# Antibody replacements against a Microbacteriaceae DNA binding domain-containing protein

The target is the methylated-DNA-[protein]-cysteine S-methyltransferase DNA binding domain-containing protein from Microbacteriaceae.

Target sequence: MDEDFIEGVHAVVEGVPPGHVIAYSQVAALIGSRSARGVGRVMRYYGSALPWWRVVRSDGVVPAERAARAAAHYDAEGTPYTVTANGLRLGRAAFTD

Starting Fv, numbered sequentially along each chain: VH: QVQLQQSRAELARPGASVKMSCKASGYTFTDFAIQWVKQRPGQALEWIGYINPGRGESKNNQKFKDKATLTADKSSSTAYMQLSSLTSDDSAVYYCARMGLDKHYWGQGTTLTVSS VL: DIVLTQSPAILSVTPGDSVSLSCRASQSVLDLLHWYQQRSHESPRLLITYANKLASGIPSRFSGNGSGTDFTLNINSVETEDFGMYFCQQGLYHPKTFGGGTKLEIK

Modelled complex:
Amino acid sequence: MDEDFIEGVHAVVEGVPPGHVIAYSQVAALIGSRSARGVGRVMRYYGSALPWWRVVRSDGVVPAERAARAAAHYDAEGTPYTVTANGLRLGRAAFTD
Amino acid sequence: QVQLQQSRAELARPGASVKMSCKASGYTFTDFAIQWVKQRPGQALEWIGYINPGRGESKNNQKFKDKATLTADKSSSTAYMQLSSLTSDDSAVYYCARMGLDKHYWGQGTTLTVSS
Amino acid sequence: DIVLTQSPAILSVTPGDSVSLSCRASQSVLDLLHWYQQRSHESPRLLITYANKLASGIPSRFSGNGSGTDFTLNINSVETEDFGMYFCQQGLYHPKTFGGGTKLEIK
Repeated sequence: MDEDFIEGVHAVVEGVPPGHVIAYSQVAALIGSRSARGVGRVMRYYGSALPWWRVVRSDGVVPAERAARAAAHYDAEGTPYTVTANGLRLGRAAFTD
Repeated sequence: QVQLQQSRAELARPGASVKMSCKASGYTFTDFAIQWVKQRPGQALEWIGYINPGRGESKNNQKFKDKATLTADKSSSTAYMQLSSLTSDDSAVYYCARMGLDKHYWGQGTTLTVSS
Repeated sequence: DIVLTQSPAILSVTPGDSVSLSCRASQSVLDLLHWYQQRSHESPRLLITYANKLASGIPSRFSGNGSGTDFTLNINSVETEDFGMYFCQQGLYHPKTFGGGTKLEIK
């Protein structure tokens, strides 16, 4: 994995303010990449110390296995979400532009 | 040291409004929501909602939609709750809280008494 | 709204006894269930997060277990400072809801 890519992902994600989320594709775009999958890989392997709950799919879905931990973070930061059959959903109001 | 300092006890008449405060210190005020909770004597705690000071947005329990208005003032690091159209059912202790993952911080409570 | 039913309503015990308090949710709240203690005229105090994780500064005689709909708070060897009210709270669904409480009192 390219070191500059990893550092770029960390910088973008750490810059997401509390109460907001960003899509994997938006992170990629901000560092000059088209690789949302590469962002996901960085988050999986290097992202445990990052505010991982602030990086979500562009459709706003957070899968069930992370739902309880993400919900706790969202409630602490005041990030709006709803519970769905398959996890959580964050609406467009939660996203940074 | 994180602290939430609530305003003093209130005595009000039915039909009036009251605005109580929750002053936060010891952390970055805009990074965390302030939750509000109602407790009538001998009854369960009720979640009223939260204010997100960074976004300036609130989320209310539907039960309190027309009763409680939640706001925040960034410059004073203070959250406010206004209760309107008071009735005796509004007599309670009201808490503000910052709820985290492994630590919660609670204000000392503000007692509201509504009497005719 | 998610209803949390706590039982028993009152537990009368002697210091040194071990007790279990129950909280049942009307539907699954996963493991996002918290336990609080509230002494007379005090603010609530967080004891347990995520059903089974001890909060900062809480003595190890407190423990929790359960997931989904059935949850238990355990107090091993009750001390005199432990008397008071105990509430469960679910944090998954809006509105957040609390149980009606269990009063732990001296026999």

All structures and binding effects here are inferred by computation rather than measured.

## VH Phe32 to Ile, Arg55 to Asp and Leu101 to Phe

With isoleucine in place of VH Phe32, aspartate in place of VH Arg55 and phenylalanine in place of VH Leu101, predicted affinity decreases sharply. In the starting design, Phe32 grazes target Ala76 and Leu101 packs against target Ala72 and His73. Arg55 lies against target His20, hydrogen bonding to it and to the backbone of target Gly19 and Ala93.

Aspartate is short and cannot donate those bonds, which may matter. However, the mutant has no reliable pose, and the replacements cannot be judged separately.

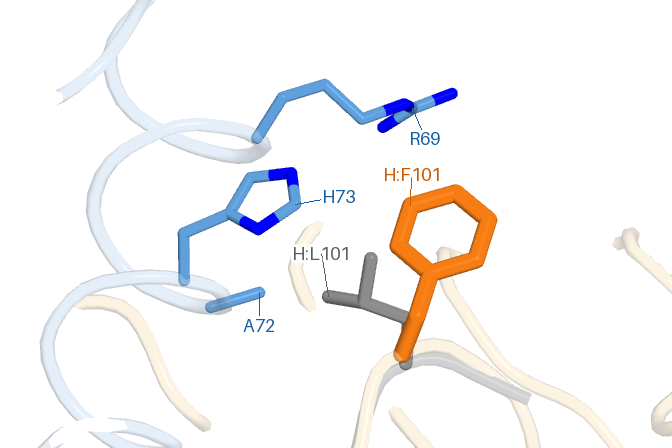
Phenylalanine (orange) in place of VH Leu101 (gray), overlaid on the earlier pose, with target Arg69, Ala72 and His73 (blue). In every panel, a dashed line is a polar contact in that particular model; the discussion ignores those that don't recur across predictions.

## VH Tyr50 to Arg

Arginine in place of VH Tyr50 is predicted to weaken binding greatly. The tyrosine, in CDR-H2, rests on target Gly78 and hydrogen bonds to its backbone, while the mutant cannot be placed with confidence. Glycine leaves the backbone exposed, and a flat ring probably covers that surface better than a flexible, charged chain.

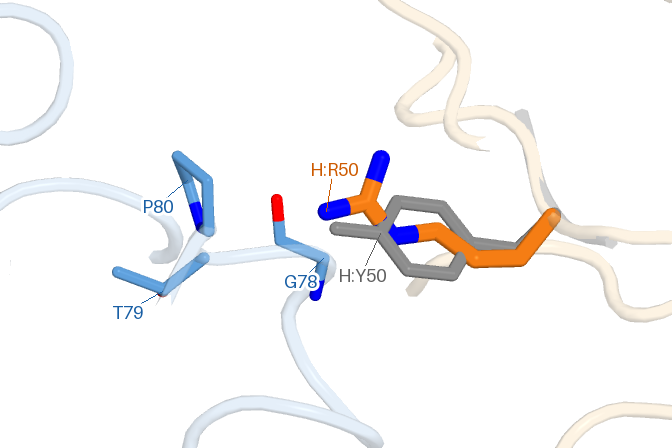
Arginine in place of VH Tyr50, overlaid on the earlier pose, with target Gly78, Thr79 and Pro80.

## VH Met99 to Phe

Phenylalanine in place of VH Met99 comes out ahead in the prediction and becomes the best design so far. Both side chains only brush target Ala76, so direct contacts do not explain the gain. The stiffer ring may help support CDR-H3.

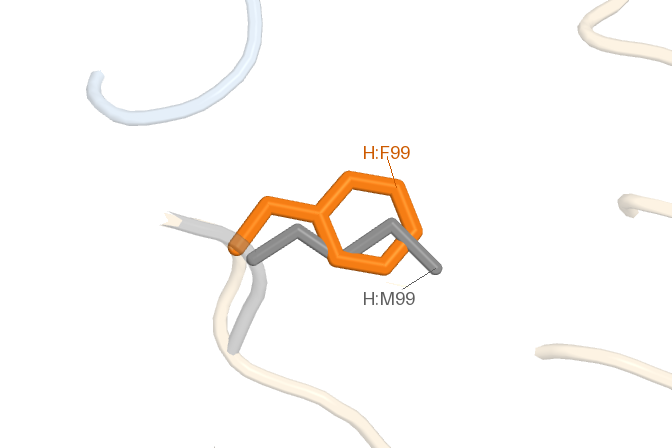
Phenylalanine in place of VH Met99, with no target residue near enough to draw.

## VH Leu101 to Pro

With proline in place of VH Leu101, the modelled interaction gets stronger, and the replacement is kept alongside VH Phe99. Leucine packs against target Ala72 and His73, whereas proline holds no steady contact in this model. Since proline restricts the backbone, the benefit could come from the shape of CDR-H3.

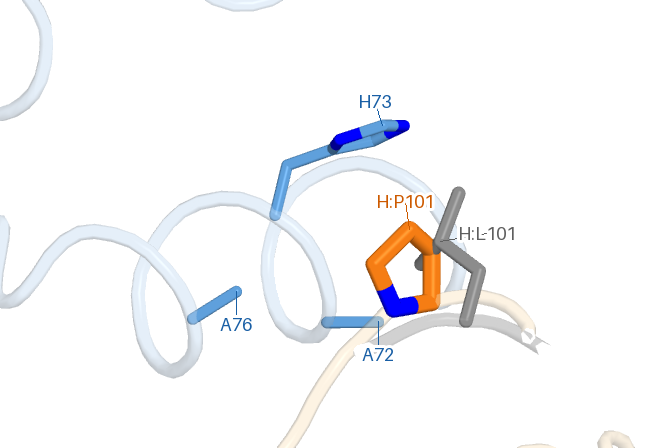
Proline in place of VH Leu101, with target Ala72, His73 and Ala76.

## VL Tyr93 to Trp

Tryptophan in place of VL Tyr93 gives a predicted loss. Either ring packs against target Val83 from CDR-L3, so the larger one finds no new partner. The contacts offer no clear reason for the decline, and tyrosine stays.

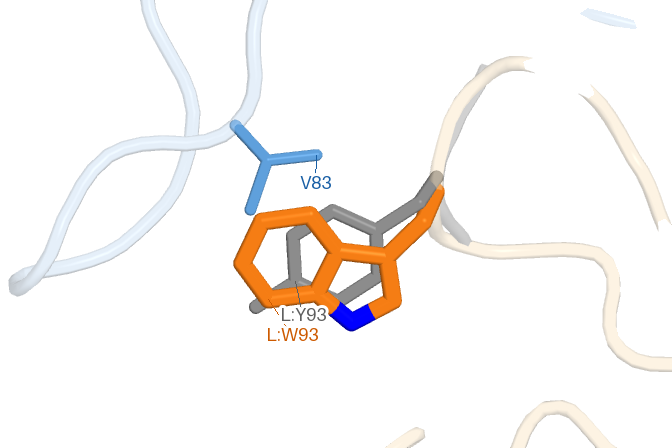
Tryptophan in place of VL Tyr93, with target Val83.

## VH Gly100 to Lys, VL Tyr50 to Gln and VL Leu92 to Val

This mutant has lysine in place of VH Gly100, glutamine in place of VL Tyr50 and valine in place of VL Leu92, and it falls far behind in the prediction. Beforehand, Gly100 has no steady target contact and Tyr50 covers target Arg69 and Ala72. Leu92 packs against target Val83 and forms a backbone hydrogen bond with target Tyr81.

No dependable pose emerges. Lost packing and a loop deprived of its flexible glycine are both plausible causes.

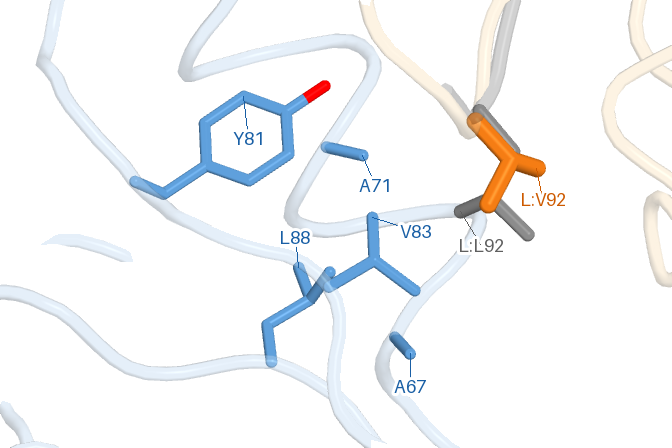
Valine in place of VL Leu92, with target Ala67, Ala71, Tyr81, Val83 and Leu88.

## VH Tyr50 to Asn, VH Pro101 to Phe and VL Lys96 to Gln

A large predicted loss follows from asparagine in place of VH Tyr50, phenylalanine in place of VH Pro101 and glutamine in place of VL Lys96. In the best design so far, Tyr50 lies on target Gly78 and Pro101 lacks a steady partner. Lys96 packs against target Asp75, forms a salt bridge with it and hydrogen bonds to target Tyr81.

Neutral glutamine cannot keep a salt bridge, and asparagine offers little packing surface. The mutant's pose is uncertain, though, and no single replacement can be blamed.

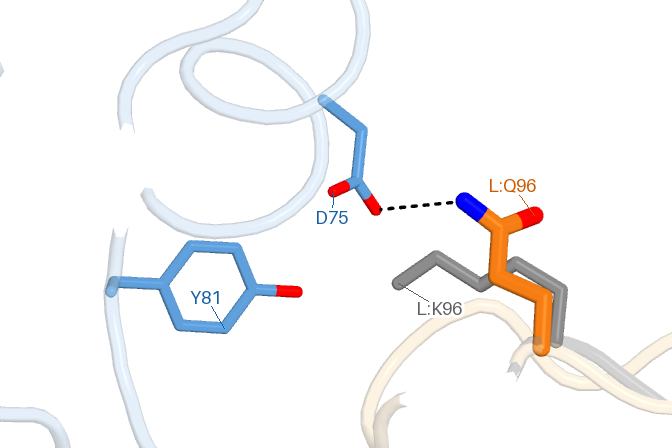
Glutamine in place of VL Lys96, with target Asp75 and Tyr81.

## VH Phe99 to Met

Putting methionine back in place of VH Phe99 is predicted to weaken binding. Position 99 grazes target Ala76 either way, but VL Leu32 loses its packing against target Ala72. This suggests that phenylalanine acts indirectly, perhaps by influencing how neighboring loops sit on the target helix. Phe99 stays.

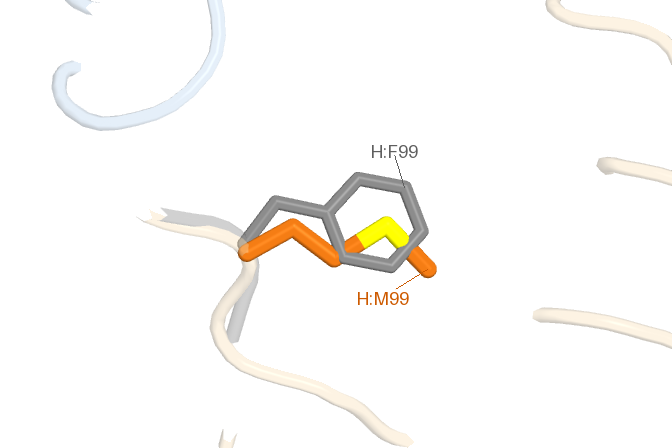
Methionine in place of VH Phe99, with no target residue near enough to draw.

## VH Arg55 to Lys, VH Lys103 to Asp and VL Tyr50 to Trp

Predicted affinity increases with lysine in place of VH Arg55, aspartate in place of VH Lys103 and tryptophan in place of VL Tyr50. All three carry forward in the best design so far.

Lys55 gives up arginine's hydrogen bond to target His20 but still packs there and still bonds to the backbone of target Ala93. Position 103 has no steady target contact before or after. Trp50 keeps tyrosine's packing on target Arg69 and Ala72 and extends it to Ala68. A broad ring suits a helix face of small alanines and the arginine's aliphatic stem, but its share of the gain is not isolated.

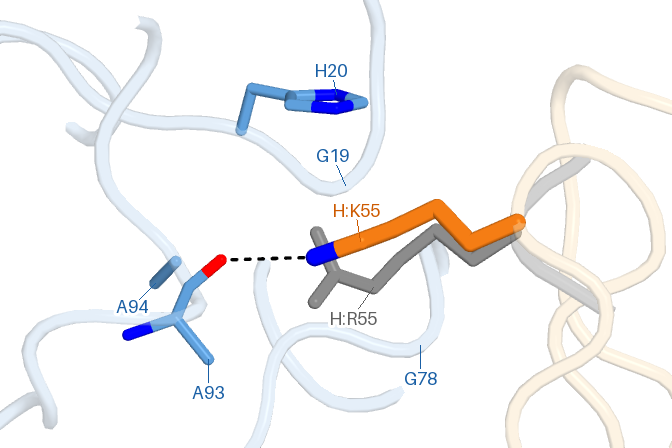
Lysine in place of VH Arg55, with target Gly19, His20, Gly78, Ala93 and Ala94.

## VL Leu92 to Val

With valine in place of VL Leu92 as the only change, the modelled interaction gets much weaker. Leucine's packing on target Val83 and backbone bond to target Tyr81 dwindle to glancing contacts. VL Gly91 also loses its backbone bond to Tyr81, and VL Leu32 loses target Ala72. A new hydrogen bond from VL His94 to Tyr81 does not compensate.

Valine is shorter and branches next to the backbone, so it may both reach less well and disturb how CDR-L3 lines up with the target.

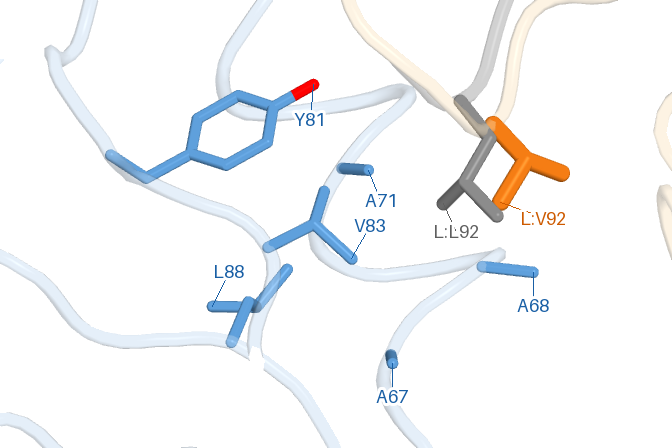
Valine in place of VL Leu92, with target Ala67, Ala68, Ala71, Tyr81, Val83 and Leu88.

## VH Tyr50 to Arg, VH Lys59 to Gly and VL Leu92 to Met

Arginine in place of VH Tyr50, glycine in place of VH Lys59 and methionine in place of VL Leu92 together come out far behind in the prediction. Arg50 keeps the packing on target Gly78 and bonds to its backbone, while Gly59 drops a faint contact with target Tyr81. Met92 retains leucine's contacts and adds target Ala67 and Ala68.

Elsewhere, VH Asn52 loses its hydrogen bond to the Gly78 backbone, and VL Gly91 loses its bond to Tyr81. The added contacts may come at the expense of these neighbors. Arg50 is a suspect given its earlier result alone, leaving methionine's own effect unknown.

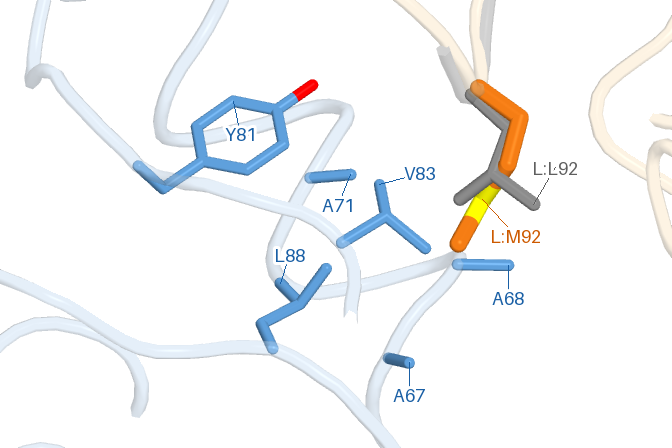
Methionine in place of VL Leu92, with target Ala67, Ala68, Ala71, Tyr81, Val83 and Leu88.

## VH Asp31 to Asn, VH Phe99 to Gly and VL Leu92 to Ile

Combining asparagine in place of VH Asp31, glycine in place of VH Phe99 and isoleucine in place of VL Leu92 is predicted to weaken binding substantially. Asn31 packs on target Pro18 as aspartate does. Gly99 still grazes target Ala76 but loses the ring's light touch on target Asp75.

Ile92 keeps the backbone bond to target Tyr81 but trades target Val83 for Ala68, and the VL Gly91 bond to Tyr81 disappears. Isoleucine branches early, like valine, and may fit poorly for a similar reason. Removing the Phe99 ring could also contribute.

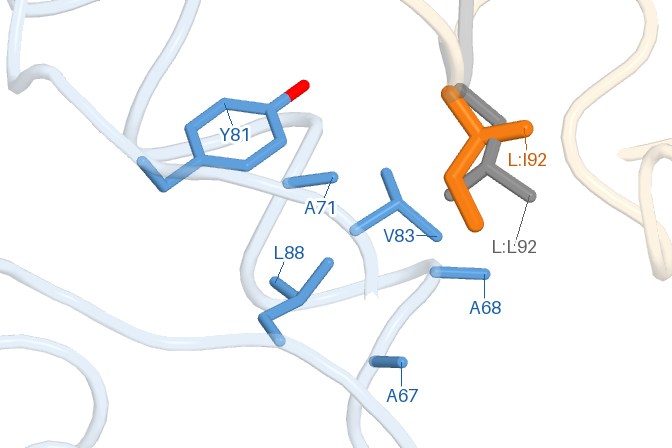
Isoleucine in place of VL Leu92, with target Ala67, Ala68, Ala71, Tyr81, Val83 and Leu88.

## VH Tyr50 to Ile

For isoleucine in place of VH Tyr50, predicted affinity decreases. The packing at this position shifts from target Gly78 to Asp75, and VH Pro101 picks up target Ala72. Meanwhile, VH Phe32 loses target Ala76, and VH Gln35 and Asn52 lose their bonds to the backbone of target Asp75 and Glu77, respectively. Hydrophobicity alone seems insufficient, as the ring may also position its neighbors.

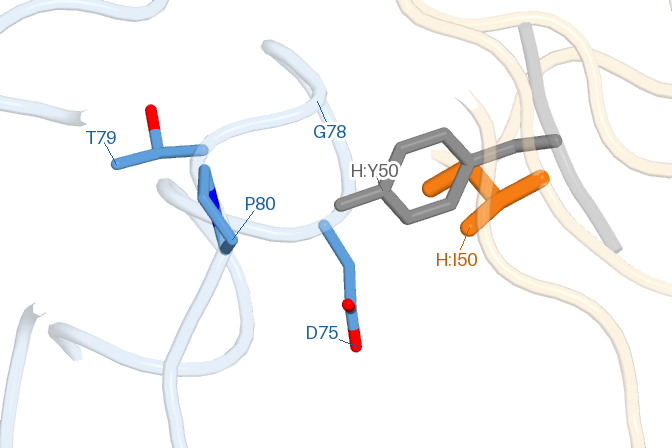
Isoleucine in place of VH Tyr50, with target Asp75, Gly78, Thr79 and Pro80.

## VL Leu32 to Ser

Serine in place of VL Leu32 brings a predicted loss. Leucine reaches from CDR-L1 to target Ala68 and Ala72, whereas small, polar serine only skims Ala68. VL Leu30 loses Ala68, and both VL Gly91 and Leu92 lose their backbone bonds to target Tyr81.

New packing by VH Pro101 on Ala72 and VL Leu92 on Ala68 does not make up for this. The alanine patch appears to need nonpolar bulk from the binder.

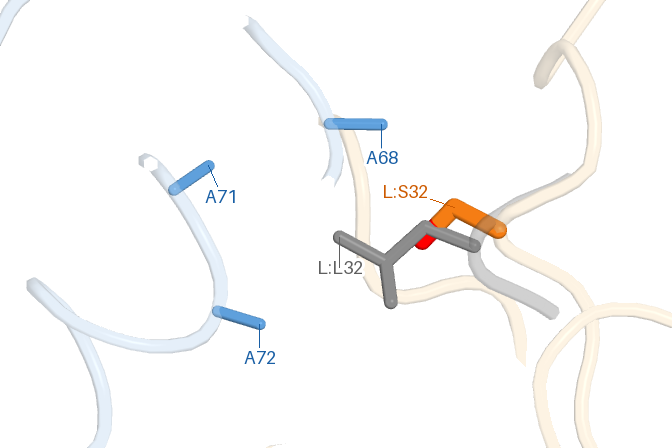
Serine in place of VL Leu32, with target Ala68, Ala71 and Ala72.

## VH Ala33 to Trp, VH Lys59 to Tyr and VL Lys96 to His

The modelled interaction gets far weaker with tryptophan in place of VH Ala33, tyrosine in place of VH Lys59 and histidine in place of VL Lys96. Before the change, Ala33 shares a backbone hydrogen bond with target Ala76, Lys59 brushes target Tyr81, and Lys96 packs and forms a salt bridge with target Asp75.

The mutant yields no trustworthy pose. Tryptophan could crowd the close backbone approach, and mostly neutral histidine is a poor substitute for lysine's charge, but neither effect is tested alone.

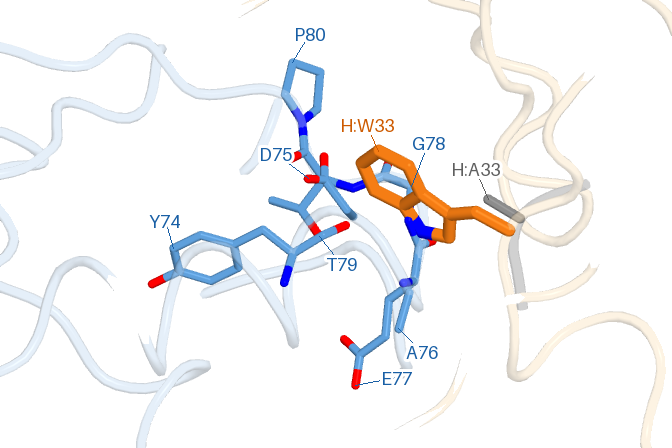
Tryptophan in place of VH Ala33, overlaid on the earlier pose, with target Tyr74 through Pro80.

## VH Tyr50 to Gln

Glutamine in place of VH Tyr50 produces a large predicted loss. Tyrosine's packing on target Gly78 gives way to marginal contact with Gly78 and Asp75. As with arginine and isoleucine, the likely shortcoming is the lack of a broad, flat face.

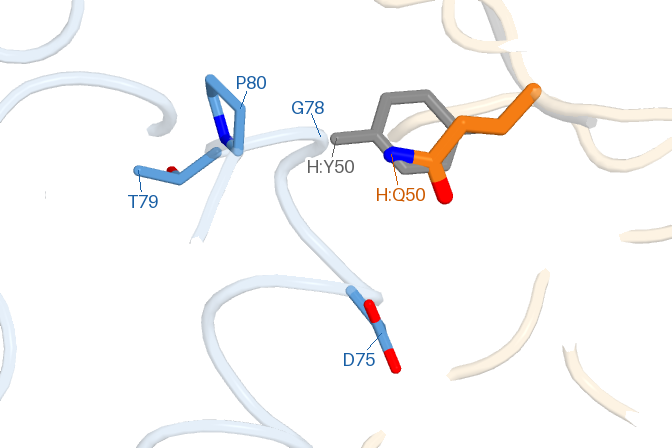
Glutamine in place of VH Tyr50, with target Asp75, Gly78, Thr79 and Pro80.

## The final design and what the target wants

The best design overall carries Lys55, Phe99, Pro101 and Asp103 in VH and Trp50 in VL. It comes out far ahead of the starting design in the prediction, with a confidently modelled interface in which Pro101 packs against target His73.

Final sequence: VH: QVQLQQSRAELARPGASVKMSCKASGYTFTDFAIQWVKQRPGQALEWIGYINPGKGESKNNQKFKDKATLTADKSSSTAYMQLSSLTSDDSAVYYCARFGPDDHYWGQGTTLTVSS VL: DIVLTQSPAILSVTPGDSVSLSCRASQSVLDLLHWYQQRSHESPRLLITWANKLASGIPSRFSGNGSGTDFTLNINSVETEDFGMYFCQQGLYHPKTFGGGTKLEIK

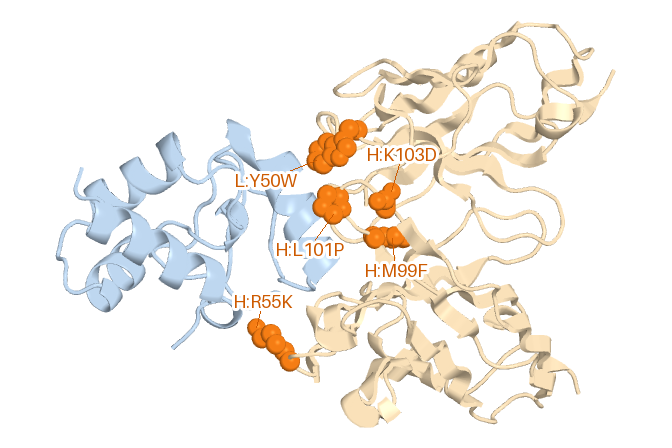
The final complex, with the target in pale blue, the binder in pale orange and side chains that differ from the start as orange spheres.

Along the target helix at Ala68, Arg69 and Ala72, the predictions favor broad nonpolar cover from VL Leu30, Leu32 and Trp50. At target Asp75 they favor keeping the positive charge of VL Lys96 and the hydrogen bond from VL His94, although Lys96 is only ever replaced in combination.

The target backbone from Asp75 to Gly78 takes hydrogen bonds from VH Gln35, Ala33 and Asn52, with tyrosine preferred at VH 50 to cover Gly78. Around target Tyr81 and Val83, the predictions favor VL Leu92 and Tyr93, with the backbone bonds from VL Gly91 and Leu92 intact. At the edge, VH Asp31 rests on target Pro18, and a long, basic side chain at VH 55 reaches target His20 and Ala93. CDR-H3 does best with Phe99 and Pro101, possibly through loop shape.

The predictions argue against losing the ring at VH 50, methionine at VH 99, serine at VL 32, valine at VL 92 and tryptophan at VL 93. They also suggest caution with any added contact that costs neighboring backbone hydrogen bonds.